Side-chain replacements in a minibinder for a PadR family regulator

The target was a PadR family DNA-binding transcriptional regulator from Actinomycetes.

Target sequence: MSATRLLVLGVVRMHGQTHGYQVRRELLSWSADKWANVQRGSIYHALKKLAKDGLLRAVTTEESETGPERTVYELTQDGETEFQVLLARGLAEADERGTDWLSAAIAFMTALPRQEAIRLLRHRLLAVEARLPGIRHSVATLSGASAPEHTGELARLWLTHAEAMRDWVRGVLDRLEAGQYRMADDPGEHFGHPGEHFGHPAAPVRSEDPV

Starting minibinder: SKALARRVISILQNYFEAWIMELYFDFFDEFGDDADEDDIKELDKFADDAEDDFFEFLKDVWKALTQ

Folding the sequences together gives this model.
């Protein structure tokens, strides 16, 4: 899925080099299994496929006192390009998918210049707003005598989701336009720069300290 | 000592995760185009169960090395 691809590329990008199980640990520390529906199988499948496709490069580390010789991954130039494409599409495209791709894109939106993130989210807002009249029409028509009365709840659910998305996107746009968050074109160290370590790496997925 | 226990546990975790990752790559090598989502979900459940058992083992290792 595009969400899993974006997340895996993004985690590898933020660390510069990382081994595959650390990718899972990082994503679980963000609870990505809950909001992006990623599991161990999807993450490891994405790692294998991205490497086969030349978007990641496998680099072997030396055996050390801490464990076996390991394969680490880093982005290729093509991998950086794909990361940017998936990020842009995740922010801008508002149709039929769940929020998995959007959630992954939001997690990495500070990797974009501020005005680019704003432009992409404005595109999403326009798309969501364009769909609202059709959803409102469905509320009116599914409440009619020719449809079972309860099917109107489906249209009301769709409307509720669409209006929530519109309001949330407007909120993010307002905050970005107000200068919140440190974006890729802002000065200083910040989340999303390639090869730079962030101030707080992910905590281990499971406690290493026993009871 | 606690320093020894953390080192041993870290090494054991690295070997466990290497084994799990190899299990998935062997699965995808064998069943790539033919694997279905139910088989992948069963592998995920197996790996999660194995990880739970492994963490219980790590608790025993910690107790043995810090007493």
């Amino acid at each position: 899925m595009s969400a899993t691809r974006l997340l895996v590329l993004g985690v590898v990008r933020m660390h510069g080099q990382t081994h595959g199980y650390q990718v899972r640990r990082e994503l679980l520390s963000w609870s990505a299994d809950k909001w992006a529906n990623v599991q161990r199988g999807s993450i490891y499948h994405a790692l294998k496929k991205l490497a086969k496709d030349g978007l990641l490069r496998a680099v072997t580390t030396e055996e050390s006192e801490t464990g076996p010789e390991r394969t680490v991954y880093e982005l290729t130039q093509d991998g950086e390009t794909e990361f940017q494409v998936l990020l842009a599409r995740g922010l801008a495209e508002a149709d039929e998918r769940g929020t998995d791709w959007l959630s992954a894109a939001i997690a990495f939106m500070t990797a974009l210049p501020r005005q680019e993130a704003i432009r992409l989210l404005r595109h999403r807002l326009l798309a969501v707003e364009a769909r609202l009249p059709g959803i409102r029409h469905s509320v009116a028509t599914l409440s009619g005598a020719s449809a079972p009365e309860h099917t109107g709840e489906l249209a009301r659910l769709w409307l509720t989701h669409a209006e929530a998305m519109r309001d949330w996107v407007r909120g993010v746009l307002d905050r970005l336009e107000a200068g919140q968050y440190r974006m890729a074109d802002d000065p200083g160290e910040h989340f999303g720069h390639p090869g730079e370590h962030f101030g707080h790496p992910a905590a281990p997925v499971r406690s290493e300290d026993p009871v | 000592s606690k320093a020894l226990a953390r080192r041993v546990i870290s090494i054991l975790q690295n070997y466990f995760e290497a084994w799990i990752m190899e299990l998935y790559f062997d699965f995808f090598d064998e069943f790539g185009d033919d694997a279905d989502e139910d088989d992948i979900k069963e592998l995920d459940k197996f790996a999660d169960d194995a990880e739970d058992d492994f963490f219980e083992f790590l608790k025993d290792v910690w107790k043995a090395l810090t007493q």

All structures and binding outcomes here were computed, and none was measured in an experiment.

The first mutant put lysine in place of Phe55 and isoleucine in place of Val61, both in the binder's second helix. Phe55 had only grazed the target's Arg206, and Val61 had no lasting contact. The model found this mutant about as likely to bind as the start, which was retained. The binder shifted, but neither new residue engaged the target, suggesting that these positions contributed little.

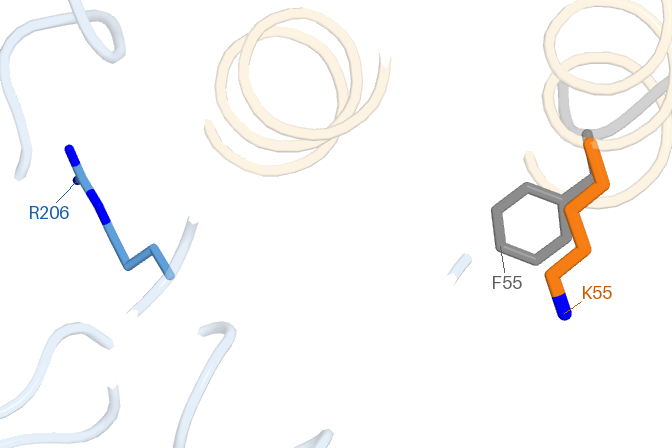
Lysine (orange) in place of Phe55 (gray), with the target's Arg206 (blue). Each close-up shows one of several predicted models, with close polar atoms joined by dashes; only those that persist from model to model count as bonds in the text.

Next, the first helix received valine in place of Tyr24 and tryptophan in place of Phe25. Tyr24 had rested against the target's Arg40, Gly41 and Tyr44, and Phe25 against its Tyr44 and Lys48. Binding became far less likely, by the model, which could not place the binder reliably. Valine may have been too short, or tryptophan too bulky.

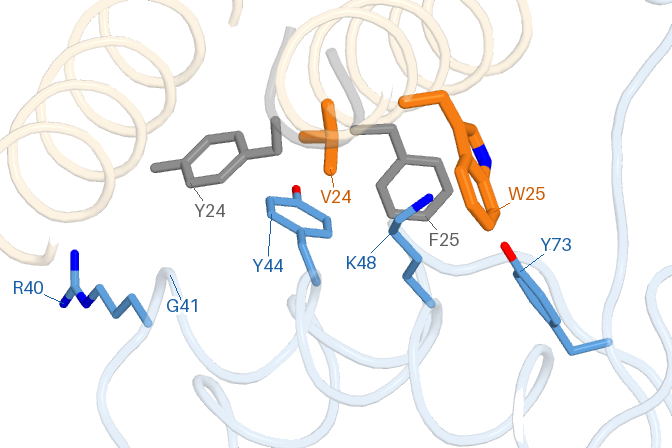
Valine in place of Tyr24 and tryptophan in place of Phe25, with target Arg40, Tyr44 and Lys48.

Another mutant combined lysine in place of Arg7, alanine in place of Tyr24 and leucine in place of Asp44. Arg7 had no steady partner, while Asp44, in the second helix, had hydrogen-bonded to the backbone of target Gly41. The model rated the combination far less likely to bind than the start. Its position was uncertain, perhaps because both an aromatic ring and a hydrogen bond were gone.

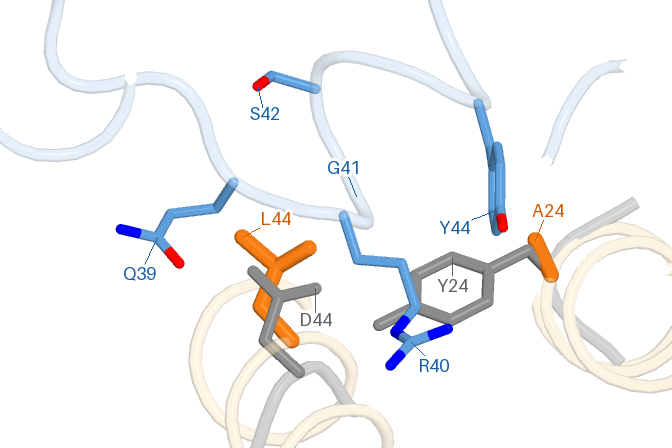
Alanine in place of Tyr24 and leucine in place of Asp44, overlaid on the earlier pose with target Arg40, Gly41 and Tyr44.

Leucine in place of Asn14 came with histidine in place of Phe28, both in the first helix. Asn14 had hydrogen-bonded to the target's Tyr21 and Thr66 backbone, and Phe28 had lain against its Tyr44, His45 and Lys48. The predicted chance of binding fell sharply. No dependable complex emerged, so lost hydrogen bonds and a smaller, more polar ring were only possible explanations.

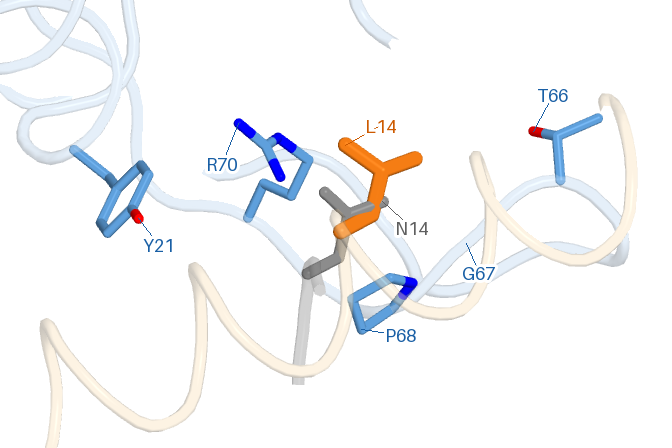
Leucine in place of Asn14, with target Tyr21 and Thr66.

The starting design then took lysine in place of Glu30, asparagine in place of Asp44 and aspartate in place of Phe55. Of the old residues, only Asp44 had a firm contact, its bond to target Gly41. This mutant was less likely to bind, by the model. Asparagine can still form hydrogen bonds, and without a trustworthy pose the cause stayed unclear.

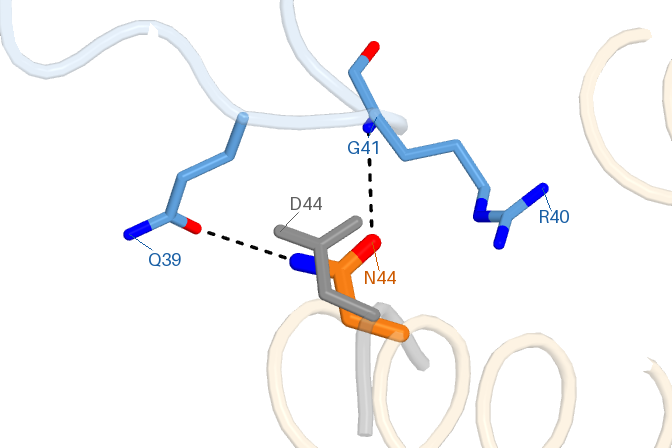
Asparagine in place of Asp44, with target Gln39, Arg40 and Gly41.

Isoleucine in place of Phe25, proline in place of Asp29 and glutamate in place of Asp52 were tried together. Phe25 had touched target Tyr44 and Lys48, and the aspartates had formed salt bridges with target Lys48 and Arg206, respectively. The model judged binding much less likely and found no convincing arrangement. Proline removed a charge and may have distorted the first helix, though its effect was not isolated.

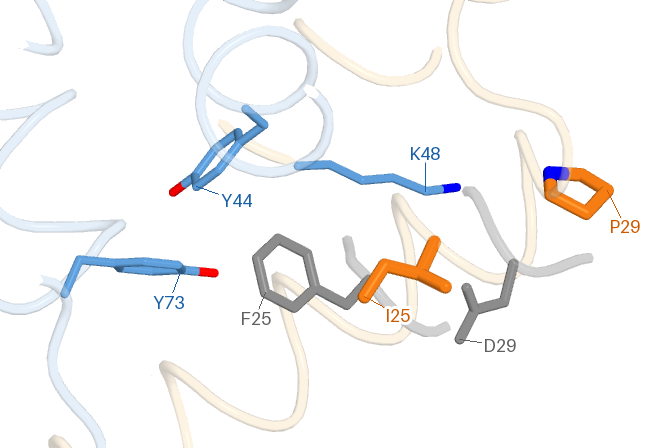
Isoleucine in place of Phe25 and proline in place of Asp29, with target Tyr44, Lys48 and Tyr73.

The next pair was tryptophan in place of Ile20, which had leaned on target Arg40 from the first helix, and tyrosine in place of Phe28, beside target Tyr44 and His45. Compared with the start, it was predicted to be far less likely to bind. Its placement was unresolved, but both side chains had grown, making crowding plausible.

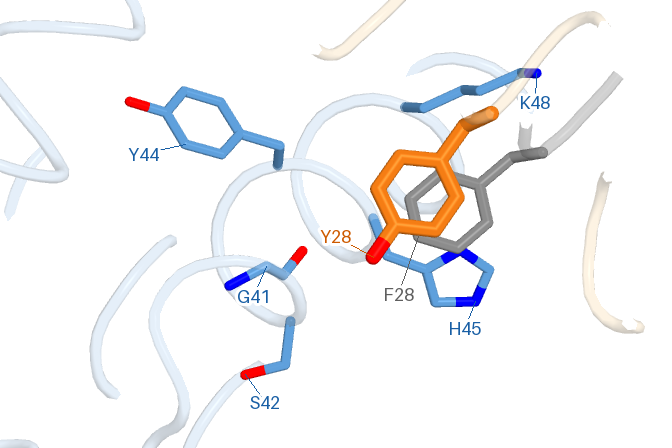
Tyrosine in place of Phe28, with target Tyr44, His45 and Lys48.

Aspartate in place of Phe25 and alanine in place of Phe28 changed two residues that had both met target Tyr44 and Lys48. The modelled likelihood of binding dropped steeply. No reliable pose remained, possibly because too much nonpolar surface disappeared at once.

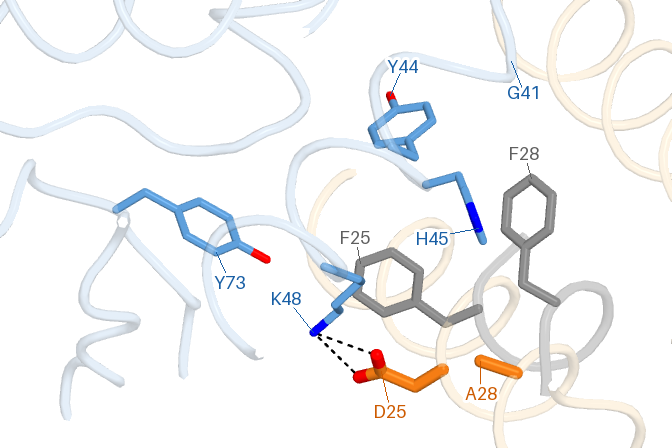
Aspartate in place of Phe25 and alanine in place of Phe28, with target Tyr44, His45 and Lys48.

A further mutant carried leucine in place of Ser10, tyrosine in place of Ile20 and glutamate in place of Phe55. Ser10 had no stable contact and Phe55 hardly any, whereas Ile20 had touched target Arg40. By the model, it was much less likely to bind than the start. Its contacts could not be assigned, though a large ring may again have fitted poorly at position 20.

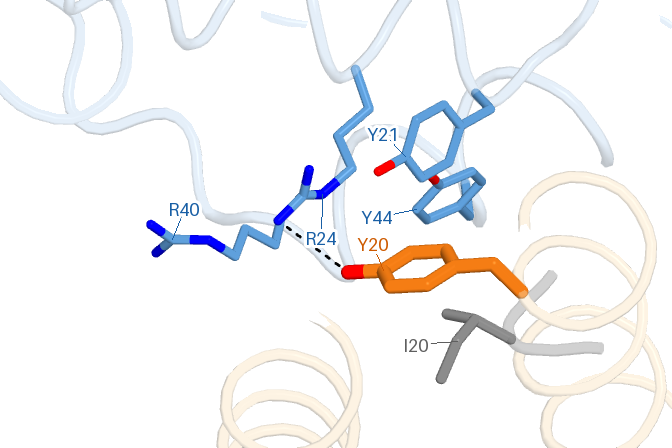
Tyrosine in place of Ile20, with target Tyr21, Arg40 and Tyr44.

Then came aspartate in place of Met21, aspartate in place of Gly32 and threonine in place of Ile40. Met21, in the first helix, had nestled against target Gly20, Tyr44 and Tyr73. Gly32 lay in the binder's loop, and Ile40, in the second helix, had brushed target Gly41. This mutant was far more likely to bind, by the model, and became the best design so far.

Asp21 formed a salt bridge with the target's Arg70 and hydrogen bonds to its Tyr44 and Tyr21 backbone. Thr40 settled against target Gly41, while Asp32 scarcely reached target Lys48. The binder shifted, bringing its Phe16 onto target Tyr21 and its Glu17 and Ala18 to target Arg70. Its Glu17 and Ile20 left target Arg40, and its Phe25 left target Lys48. Aspartate probably satisfied polar groups that methionine could not, but the gain belonged to the three replacements together.

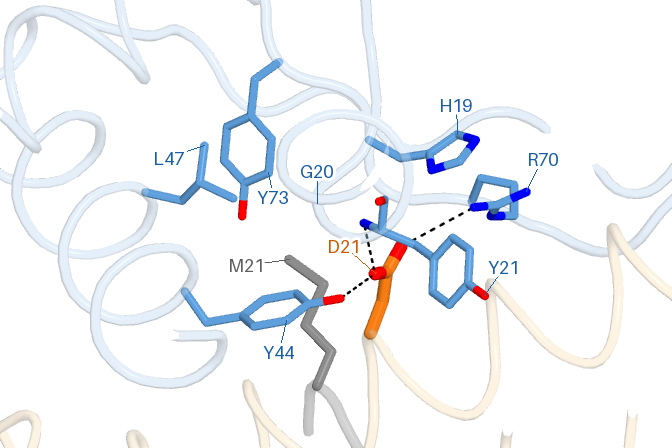
Aspartate in place of Met21, with target Gly20, Tyr21, Tyr44 and Arg70.

That design received methionine in place of Phe25 and alanine in place of Asp39. Phe25 had by then lain against target Tyr44, Thr71 and Tyr73, while Asp39, in the second helix, had no regular partner. Binding became more likely in the model, making this the best design so far. The pose moved again, with Met25 just skimming target Tyr73, Ala39 making no lasting contact and binder Glu37 leaving target Ser42. These contacts did not explain the improvement.

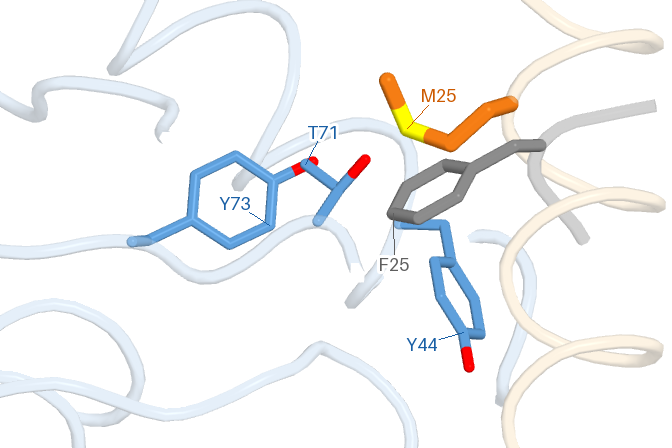
Methionine in place of Phe25, with target Tyr44, Thr71 and Tyr73.

On this background, methionine in place of Ala18 was paired with histidine in place of Ile20. Ala18 had touched the target's Pro68 and Arg70, and Ile20 its Tyr21 and Tyr44. The model made this mutant far less likely to bind. Both positions kept their partners, and His20 also reached target Arg24 and hydrogen-bonded to target Tyr44, but binder Ala47 lost target Arg40. The new side chains may have fitted awkwardly despite the added contacts.

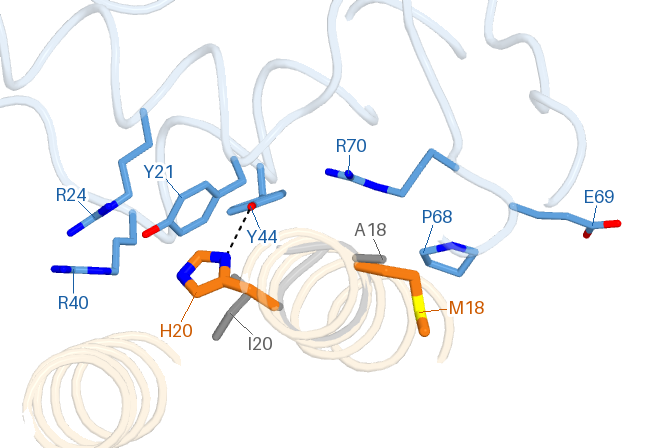
Methionine in place of Ala18 and histidine in place of Ile20, with target Tyr21, Tyr44, Pro68 and Arg70.

Alanine in place of Tyr24 returned, alongside asparagine in place of Asp32 and serine in place of Asp33. Tyr24 had still covered target Arg40, Gly41 and Tyr44. In the loop, Asp32 had grazed target Lys48 and Lys52, and Asp33 had formed a salt bridge with the latter. Predicted chances of binding fell far below those of the best design so far. Ala24 reached only target Tyr44, binder Ile20 lost that ring, and both loop residues disengaged. Reduced packing and lost charge pairing could each have contributed.

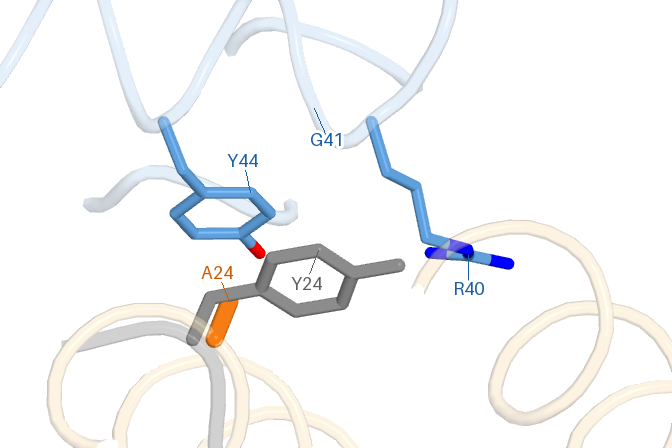
Alanine in place of Tyr24, with target Arg40, Gly41 and Tyr44.

Tryptophan in place of Ser10, previously without a steady contact, accompanied histidine in place of Asp44, the partner of target Gly41. The result was much less likely to bind, by the model. Trp10 met target Thr66, and binder Met25 and Asp33 gained contacts, but His44 merely rested against Gly41. The lost backbone hydrogen bond may have outweighed those additions.

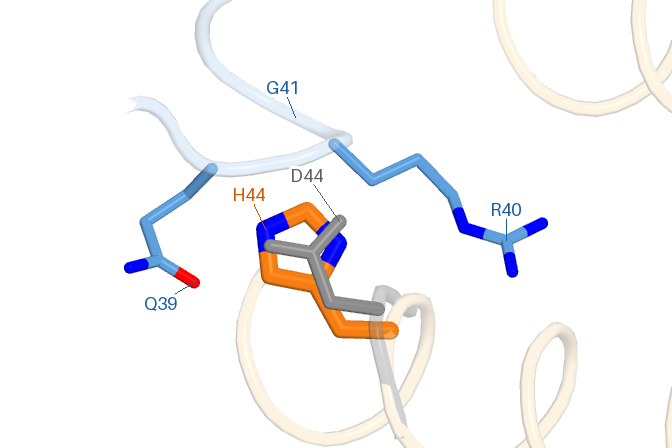
Histidine in place of Asp44, with target Gln39, Arg40 and Gly41.

Another mutant had isoleucine in place of Phe16, arginine in place of Glu17 and valine in place of Ile20. All three had touched target Tyr21, and Glu17 had formed salt bridges with target Arg25 and Arg70. The model considered binding far less likely. Val20 kept its partners, but Ile16 lost contact, and Arg17 put a positive charge near target Arg25. Trading salt bridges for repulsion probably contributed.

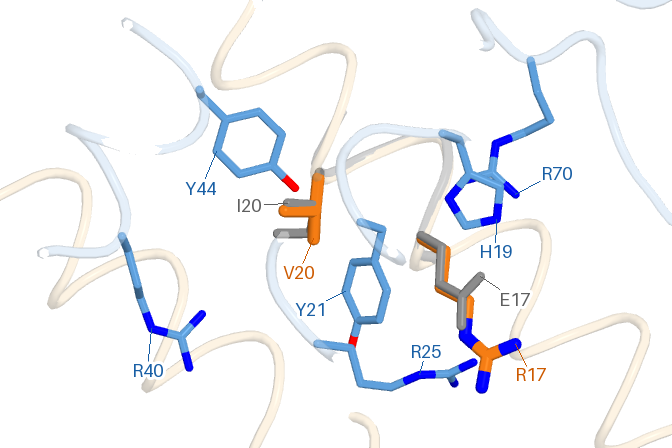
Arginine in place of Glu17 and valine in place of Ile20, with target Tyr21, Arg25, Tyr44 and Arg70.

The best design overall carried Asp21, Met25, Asp32, Ala39 and Thr40. The model placed it confidently and rated it far more likely to bind than the start.

Final sequence: SKALARRVISILQNYFEAWIDELYMDFFDEFDDDADEDATKELDKFADDAEDDFFEFLKDVWKALTQ

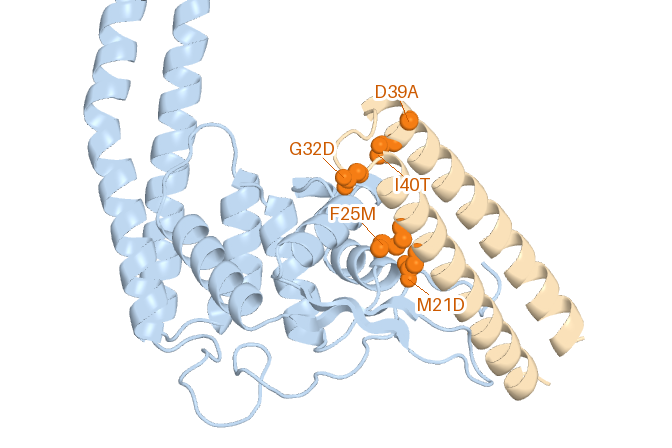
The final complex, with the target pale blue, the binder pale orange and the replaced side chains as orange spheres.

The predictions favored acidic binder residues facing the target's positive charges: Glu17 at Arg25 and Arg70, Asp21 at Arg70, Asp29 at Lys48, Asp33 at Lys52, and Asp48 and Glu51 at Arg40. They also favored keeping binder Asn14 and Asp44 for backbone hydrogen bonds, and the rings of binder Phe16, Tyr24 and Phe28 against target Tyr21 or Tyr44. Binder positions 18 and 20 fared best with alanine and isoleucine, while position 25 did not need a ring. Because replacements always came in groups, the things to avoid were inferred: rings at position 20, small side chains at 24, positive charge at 17, proline in the first helix, and replacing Phe28 or Asp44.